The starting design was a 66-residue helical minibinder set against bS20, a protein of the small ribosomal subunit from Gammaproteobacteria. The structures and outcomes here were all computed, so every effect on binding is a prediction.

Target sequence: MANTAQARKRVRQADTRRLRNMSQNSSMRTIIKKFNKMIESNMIKEAKEFFTDVVKKVDTMVTKKLIHLNRASRLKSRLSKKLAAHSSK

Starting binder: PSARERRMQRLIEKYARLRAANAAKGEAAFDDVLFPLIEESSDLTEEEFQEVQIGFQRRYEELLAQ

Structure prediction before any mutation:
Amino acid sequence: MANTAQARKRVRQADTRRLRNMSQNSSMRTIIKKFNKMIESNMIKEAKEFFTDVVKKVDTMVTKKLIHLNRASRLKSRLSKKLAAHSSK
Amino acid sequence: PSARERRMQRLIEKYARLRAANAAKGEAAFDDVLFPLIEESSDLTEEEFQEVQIGFQRRYEELLAQ
Repeated sequence: MANTAQARKRVRQADTRRLRNMSQNSSMRTIIKKFNKMIESNMIKEAKEFFTDVVKKVDTMVTKKLIHLNRASRLKSRLSKKLAAHSSK
Repeated sequence: PSARERRMQRLIEKYARLRAANAAKGEAAFDDVLFPLIEESSDLTEEEFQEVQIGFQRRYEELLAQ
């Protein structure tokens, strides 16, 4: 069985891989930035329409095996909640 | 250091500390670090983000060694 040192190594390698996969898709970071700017600018209707593009990009990353389905679901949920919180304000 | 470099270092420290505090927890706890880091660093260039990734991992390992 893996010991504590090996478990820490596996976590470190997984963290690095996850960050690299997200960062190596610069269009993903750009879409998130654009989405966030729309929300910060109180352009909620536009952000809701743009969210479709965000979902498409996240789903494409799952198809390309850059992120797992569970992570994609958590990301979409996080962004959807951010949008909903600003819509009711 | 430039204002951008200070911001990058602040991101590294903030999220490395957060990750270290949750080191034994599962992938959901890591997503609580990953997603905010990506959101706050979305304006960085790819090269700058790579520097943040390297610094984050190095700082995280330093914190675990304490």

The binder lay across the target's arginine-rich helices, mainly using its second and third helices and the loop between them. Its Asp31 formed salt bridges with target Arg71 and Arg74, while its Phe35 rested against those arginines, Leu75 and Arg78. Nearby, binder Glu46 and Phe49 met target Arg29. Each round edited the best binder so far, called the template, and was judged against it.

Round one put asparagine in place of Asp31 and lysine in place of Glu46, and predicted affinity decreased. The variant could not be placed reliably on the target. Both acids had formed salt bridges to target arginines, so neutralizing one and reversing the other probably cost electrostatic attraction.

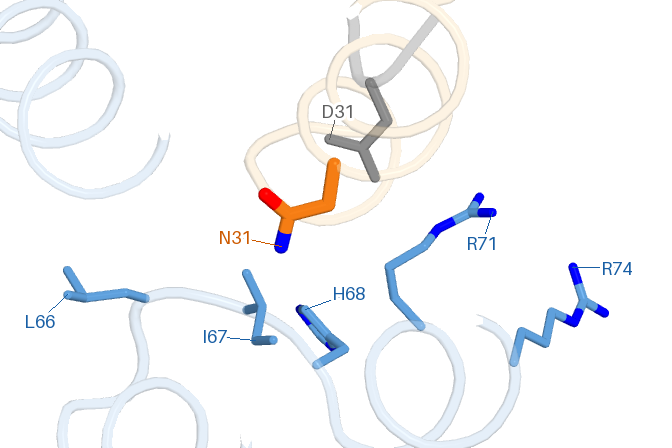
Asparagine in place of Asp31 near target Arg71 and Arg74, with the old side chain gray, the new one orange and target residues blue. These views use one predicted model apiece and draw its polar contacts as dashes; only those that persist from model to model count as bonds in the text.

Alanine in place of Glu61, in round two, was expected to hurt. The third-helix glutamate had leaned on target Arg12, and without it the binding position became uncertain. Losing an acid beside an arginine is a plausible cause.

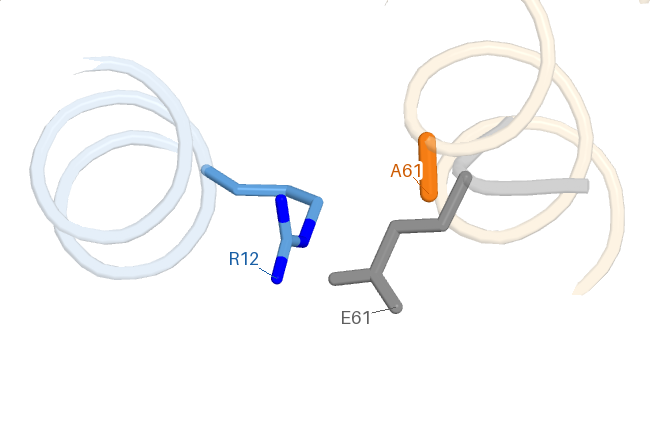
Alanine in place of Glu61, with target Arg12.

Round three tried lysine in place of Leu44, which lowered predicted affinity. This loop residue had hydrogen-bonded to target Arg29 through its backbone. Lysine keeps that backbone, yet no dependable complex emerged, perhaps because its charge repelled the arginine or unsettled the loop.

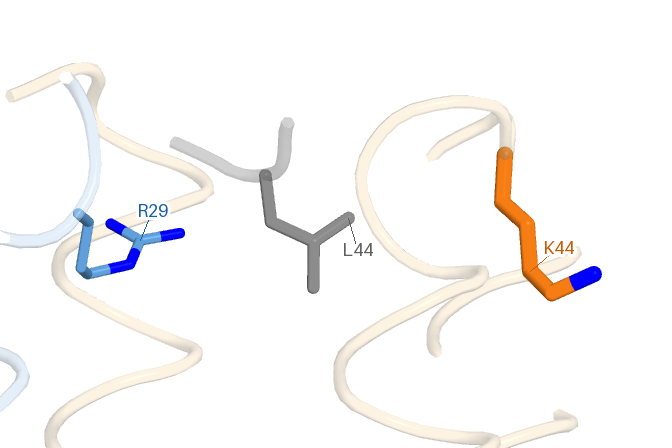
Lysine in place of Leu44, overlaid on the earlier pose beside target Arg29.

With tyrosine in place of Ser42 in round four, predicted affinity held about level. The loop's packing against target Lys33 gave way to a backbone hydrogen bond. The binder shifted, gaining contacts with target Asn25 and Arg29 but separating its Pro36 from target Arg78. Serine stayed.

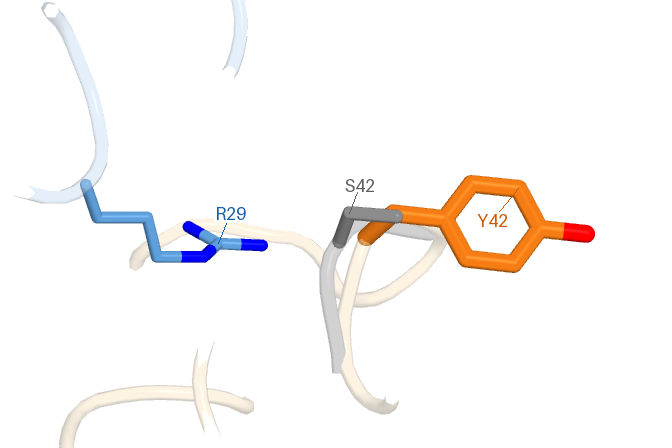
Tyrosine in place of Ser42 near target Arg29, with the old binder overlaid on the new pose.

Round five combined methionine in place of Ile38 with arginine in place of Gln53, a pairing expected to hurt. Ile38 had only grazed the target, while Gln53 had hydrogen-bonded to the backbone of target Leu19. The variant's placement was unclear. Extra positive charge may have been unwelcome, but the edits were not separated.

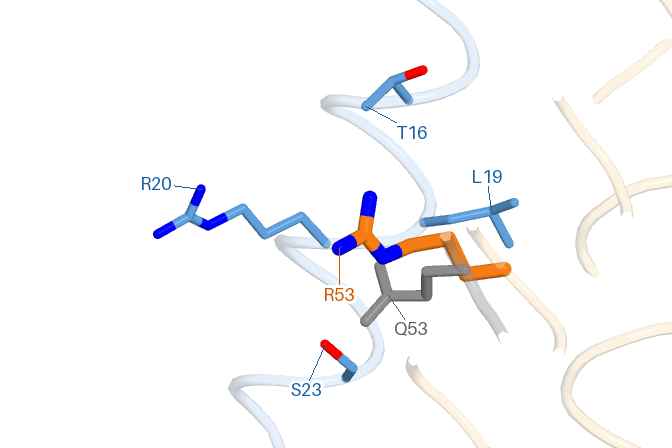
Arginine in place of Gln53, near target Leu19, Arg20 and Ser23.

In round six, methionine in place of Leu34 increased predicted affinity. The second-helix leucine had hardly reached the target, whereas the longer, flexible methionine lay against target Asn25. The binder also moved: its Ile38 settled onto target Asn25 and Arg29, and its Phe35 traded target Arg71 for Met28. That reseating may explain the gain, and the variant became the template.

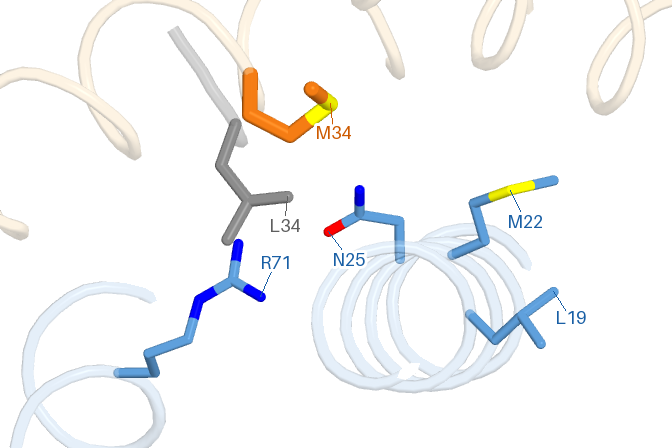
Methionine in place of Leu34, among target Leu19, Met22, Asn25 and Arg71.

Round seven brought aspartate in place of Glu27 and tyrosine in place of Phe35, and predicted affinity fell sharply. Glu27 had by then only skimmed target Arg74, but Phe35 had nestled among target Met28, Arg74, Leu75 and Arg78. The variant found no convincing fit, possibly because a hydroxyl was hard to accommodate in that partly greasy site.

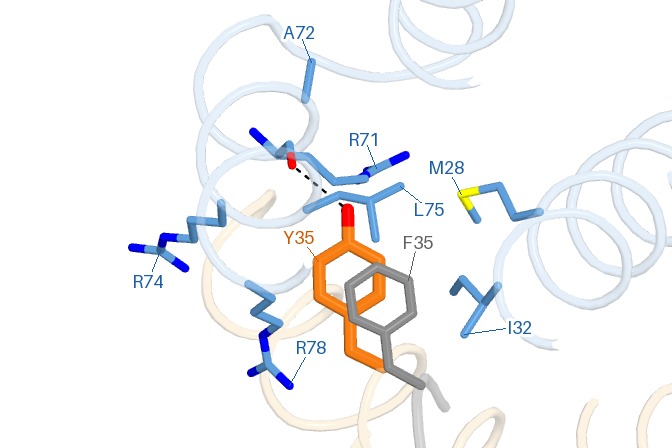
Tyrosine in place of Phe35, surrounded by target Met28, Ile32, Leu75 and Arg78.

Aspartate in place of both Glu27 and Phe30, in round eight, was expected to help. The old residues had brushed target Arg74 and Arg71, respectively, and neither aspartate made a lasting contact. Binder Phe35 gained target Ile32, while binder Ile38 lost target Asn25. These contacts do not clearly explain the gain, though added negative charge may suit so basic a target. Both edits entered the template, and tolerance of Asp27 here cast suspicion on round seven's tyrosine.

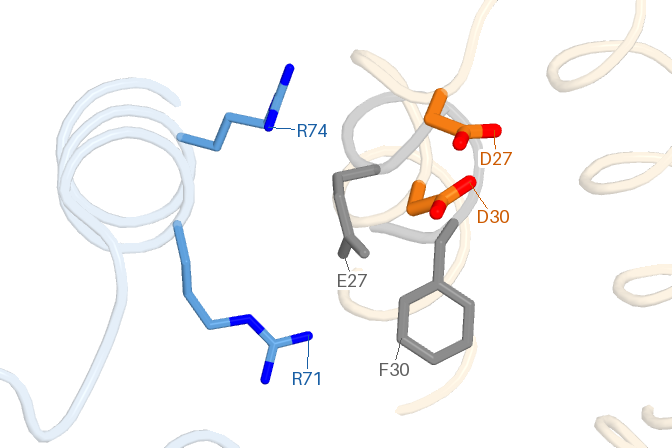
Aspartate in place of Phe30 and Glu27, near target Arg71 and Arg74.

Glutamine in place of Ala29 left predicted affinity essentially unchanged in round nine. It turned a glancing contact with target Arg74 into a hydrogen bond, which may have been worth little in competition with water. The edit was not kept.

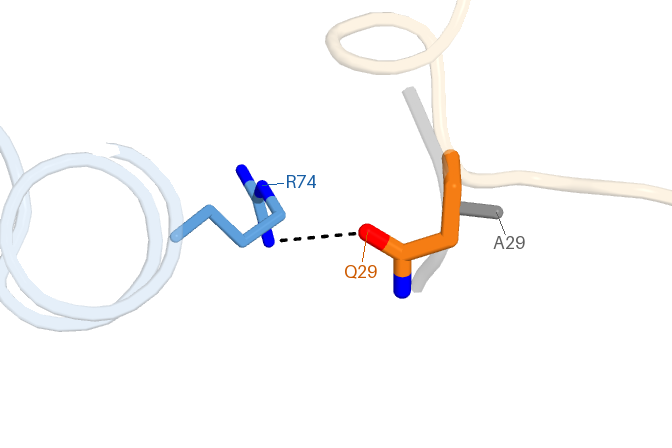
Glutamine in place of Ala29, beside target Arg74.

In round ten, aspartate in place of Ile38 was expected to hurt badly. The isoleucine had lain against target Arg29 and Ile32, and the variant had no well-defined position. Even beside an arginine, an acid seemed a poor substitute for hydrophobic packing.

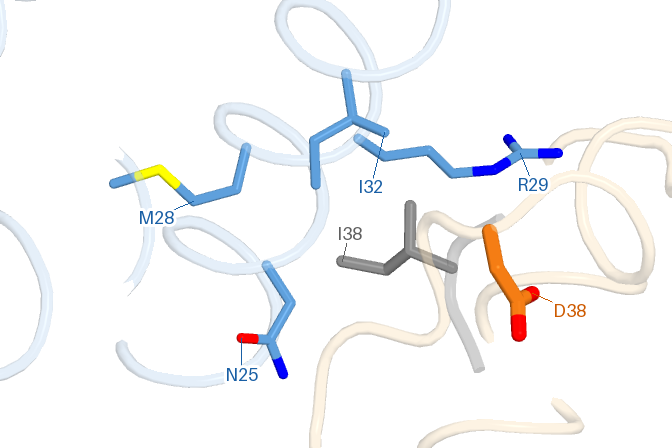
Aspartate in place of Ile38, overlaid on the earlier pose near target Arg29 and Ile32.

Round eleven tried leucine in place of Ala29, and predicted affinity scarcely moved. Leucine packed against target Arg74, and salt bridges appeared from binder Asp32 to that arginine and from binder Glu61 to target Arg18. As with glutamine, more contact brought no clear benefit, so alanine remained.

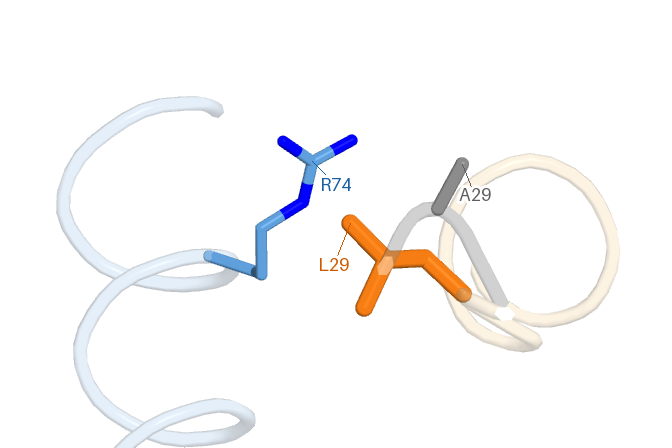
Leucine in place of Ala29, beside target Arg74.

Predicted affinity decreased steeply in round twelve, with glutamine in place of Ala28 and tyrosine in place of Met34. Ala28 had sat at the edge of target Arg74, and Met34 against target Asn25. No reliable arrangement emerged. Both replacements were bulkier, and either could have crowded the interface.

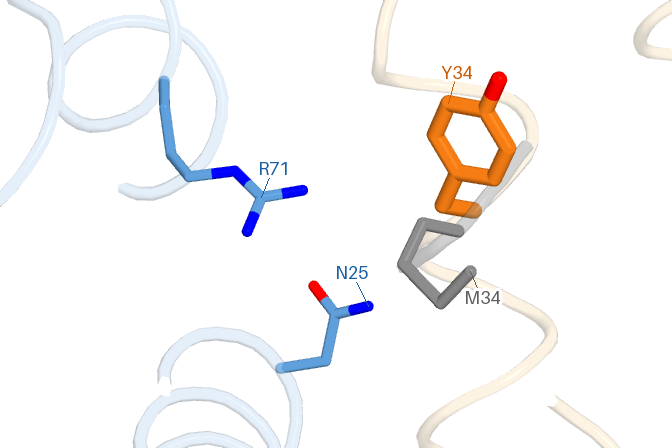
Tyrosine in place of Met34, overlaid on the earlier pose near target Asn25 and Arg71.

Lysine in place of Phe49, in round thirteen, was expected to hurt greatly. The third-helix ring had covered target Asn25 and Arg29, and the variant's docking was uncertain. A flat aromatic face can lie along an arginine, whereas lysine probably offered less packing and some repulsion.

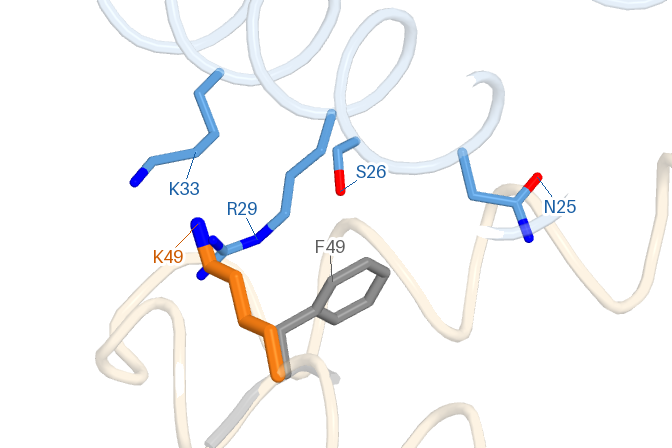
Lysine in place of Phe49, overlaid on the earlier pose near target Asn25 and Arg29.

Round fourteen paired phenylalanine in place of Pro36 with arginine in place of Phe49, for a large decrease in predicted affinity. Pro36 had rested on target Arg78, and the new contacts could not be established. Again the ring at 49 had given way to a positive charge, a likely contributor, although the edit at 36 could share the blame.

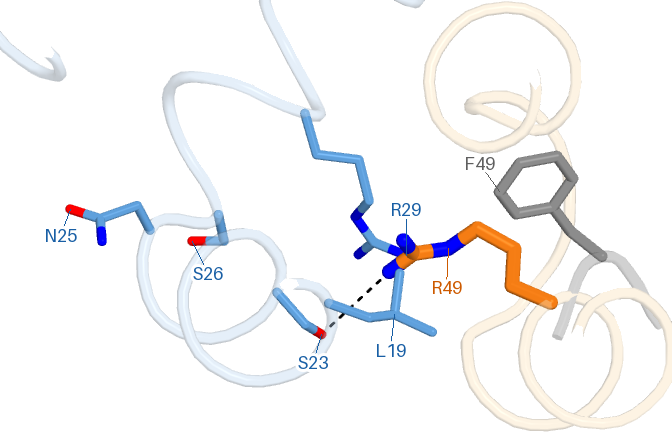
Arginine in place of Phe49, near target Asn25, Ser26 and Arg29.

In round fifteen, arginine in place of Pro36 and phenylalanine in place of Ile38 increased predicted affinity substantially. Arg36 made less contact with target Arg78 than proline had, but Phe38 extended isoleucine's reach from target Arg29 and Ile32 to include Asn25 and Met28. Binder Asp32 gained a salt bridge to target Arg78, and binder Ala28 packed against target Arg74. Meanwhile, binder Met34 left target Asn25, and binder Phe35 exchanged target Met28 for Arg71. The larger ring may have filled the site better, and removing proline may have eased the helix, but neither edit was tested alone. This became the template.

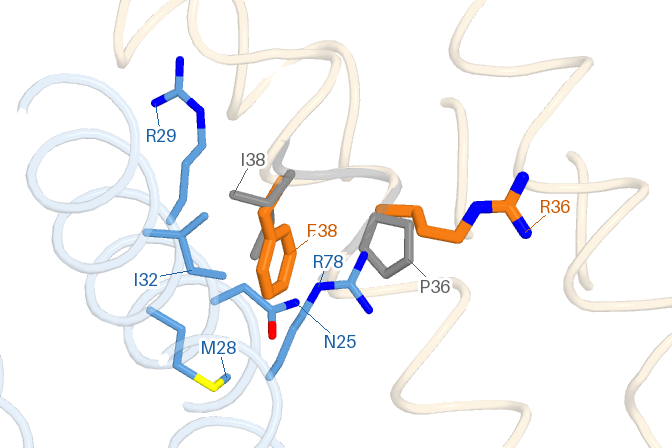
Phenylalanine in place of Ile38 and arginine in place of Pro36, with target Asn25, Met28, Arg29, Ile32 and Arg78.

Round sixteen, with glycine in place of Asp31 and glutamate in place of Gln53, was expected to hurt considerably. Asp31 had bridged target Arg71 and Arg74, while Gln53 had hydrogen-bonded to target Asn25 and the backbone of Met22. The complex became poorly defined. Glycine removes the charge and tends to loosen helices, and glutamate lacks glutamine's donor group, so either could have mattered.

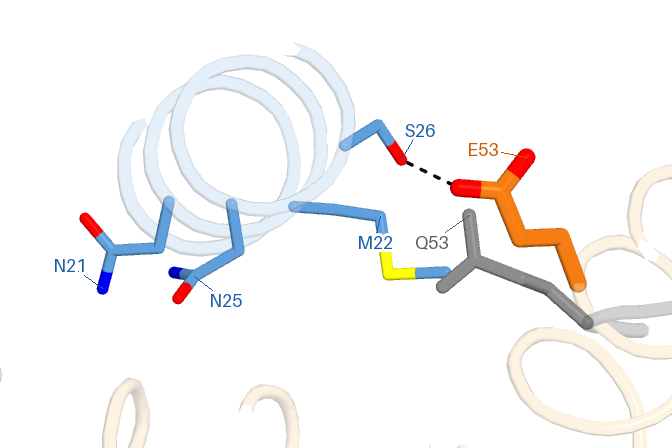
Glutamate in place of Gln53, near target Met22 and Asn25.

Glutamate in place of Asp30 and alanine in place of Phe49 cut predicted affinity sharply in round seventeen. Position 30 went from a faint contact with target Arg71 to nothing persistent. Ala49 still touched target Arg29 but no longer Asn25, and backbone hydrogen bonds from binder Ser41, Ser42 and Leu44 to target Arg29 and Lys33 vanished. Binder Glu61 gained a salt bridge to target Arg18, but binder Arg58 also came close to that like charge. The missing ring may have helped hold the loop against the target.

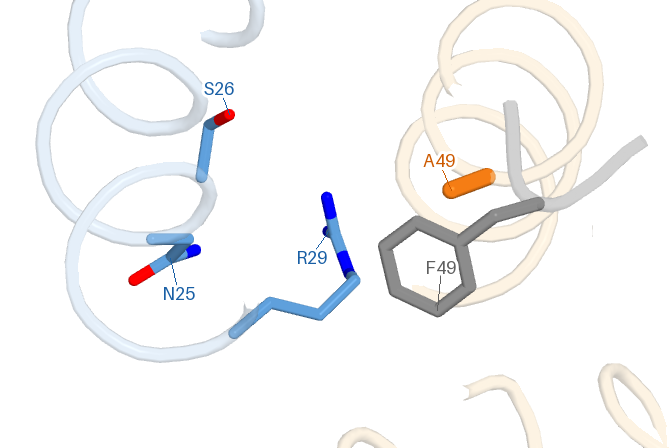
Alanine in place of Phe49, near target Asn25, Ser26 and Arg29.

Round eighteen placed glutamate in place of Arg36 and asparagine in place of Phe38, and predicted affinity dropped a long way. Position 36 stayed at the margin of target Arg78, while Asn38 kept none of the ring's contacts. Binder Phe49 also lost target Asn25, and binder Glu39 lost target Ile32. The small polar residue at 38 was the likelier cause, echoing round ten.

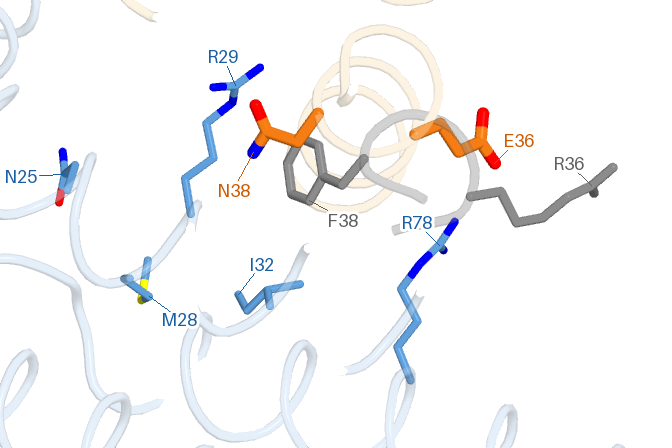
Asparagine in place of Phe38 and glutamate in place of Arg36, with target Met28, Arg29, Ile32 and Arg78.

In round nineteen, valine in place of Ala28 and lysine in place of Asp31 were expected to hurt severely. Ala28 had fitted against target Arg74, and Asp31 had paired with that arginine and Arg71. The variant lacked a trustworthy placement. Charge reversal probably turned attraction into repulsion, and the branched valine may have added crowding.

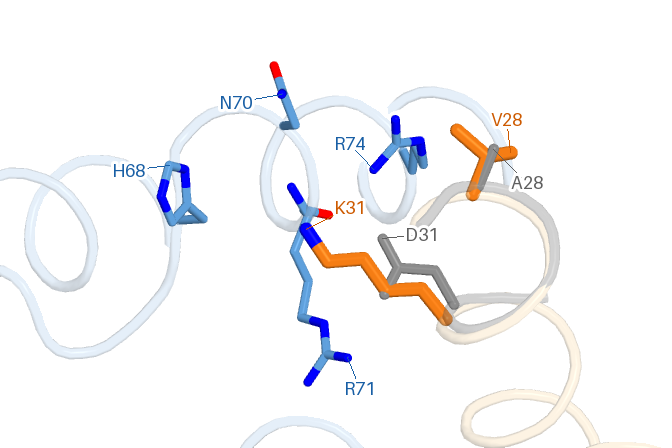
Lysine in place of Asp31 and valine in place of Ala28, overlaid on the earlier pose near target Arg71 and Arg74.

The best design overall came from round fifteen, carrying Asp27, Asp30, Met34, Arg36 and Phe38. Its interface was modeled with confidence, and its predicted affinity was far above that of the start.

Final binder: PSARERRMQRLIEKYARLRAANAAKGDAADDDVMFRLFEESSDLTEEEFQEVQIGFQRRYEELLAQ

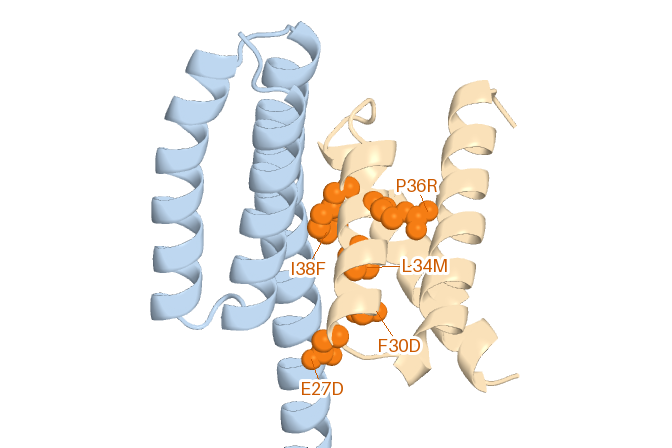
The final complex, with the target pale blue, the binder pale orange and side chains that differ from the start as orange spheres.

For this target, the predictions favor aromatic packing bordered by acids. On the binder, that means phenylalanine at 35 against target Ile32, Leu75 and neighboring arginines, at 38 across target Asn25, Met28, Arg29 and Ile32, and at 49 over target Asn25 and Arg29. Binder Asp31 should face target Arg71 and Arg74, supported by Asp32 and Glu39 at target Arg78 and by Glu46 at target Arg29. Methionine at 34 and an acid at 61 were preferred in the rounds that isolated them, while glutamine at 53 and alanine at 28 look worth keeping, on evidence from paired edits only. The predictions argue against small polar residues at 38, lysine at 44, and losing the ring at 49 or the acid at 31, and they offer little reward for larger side chains at 29 or 42.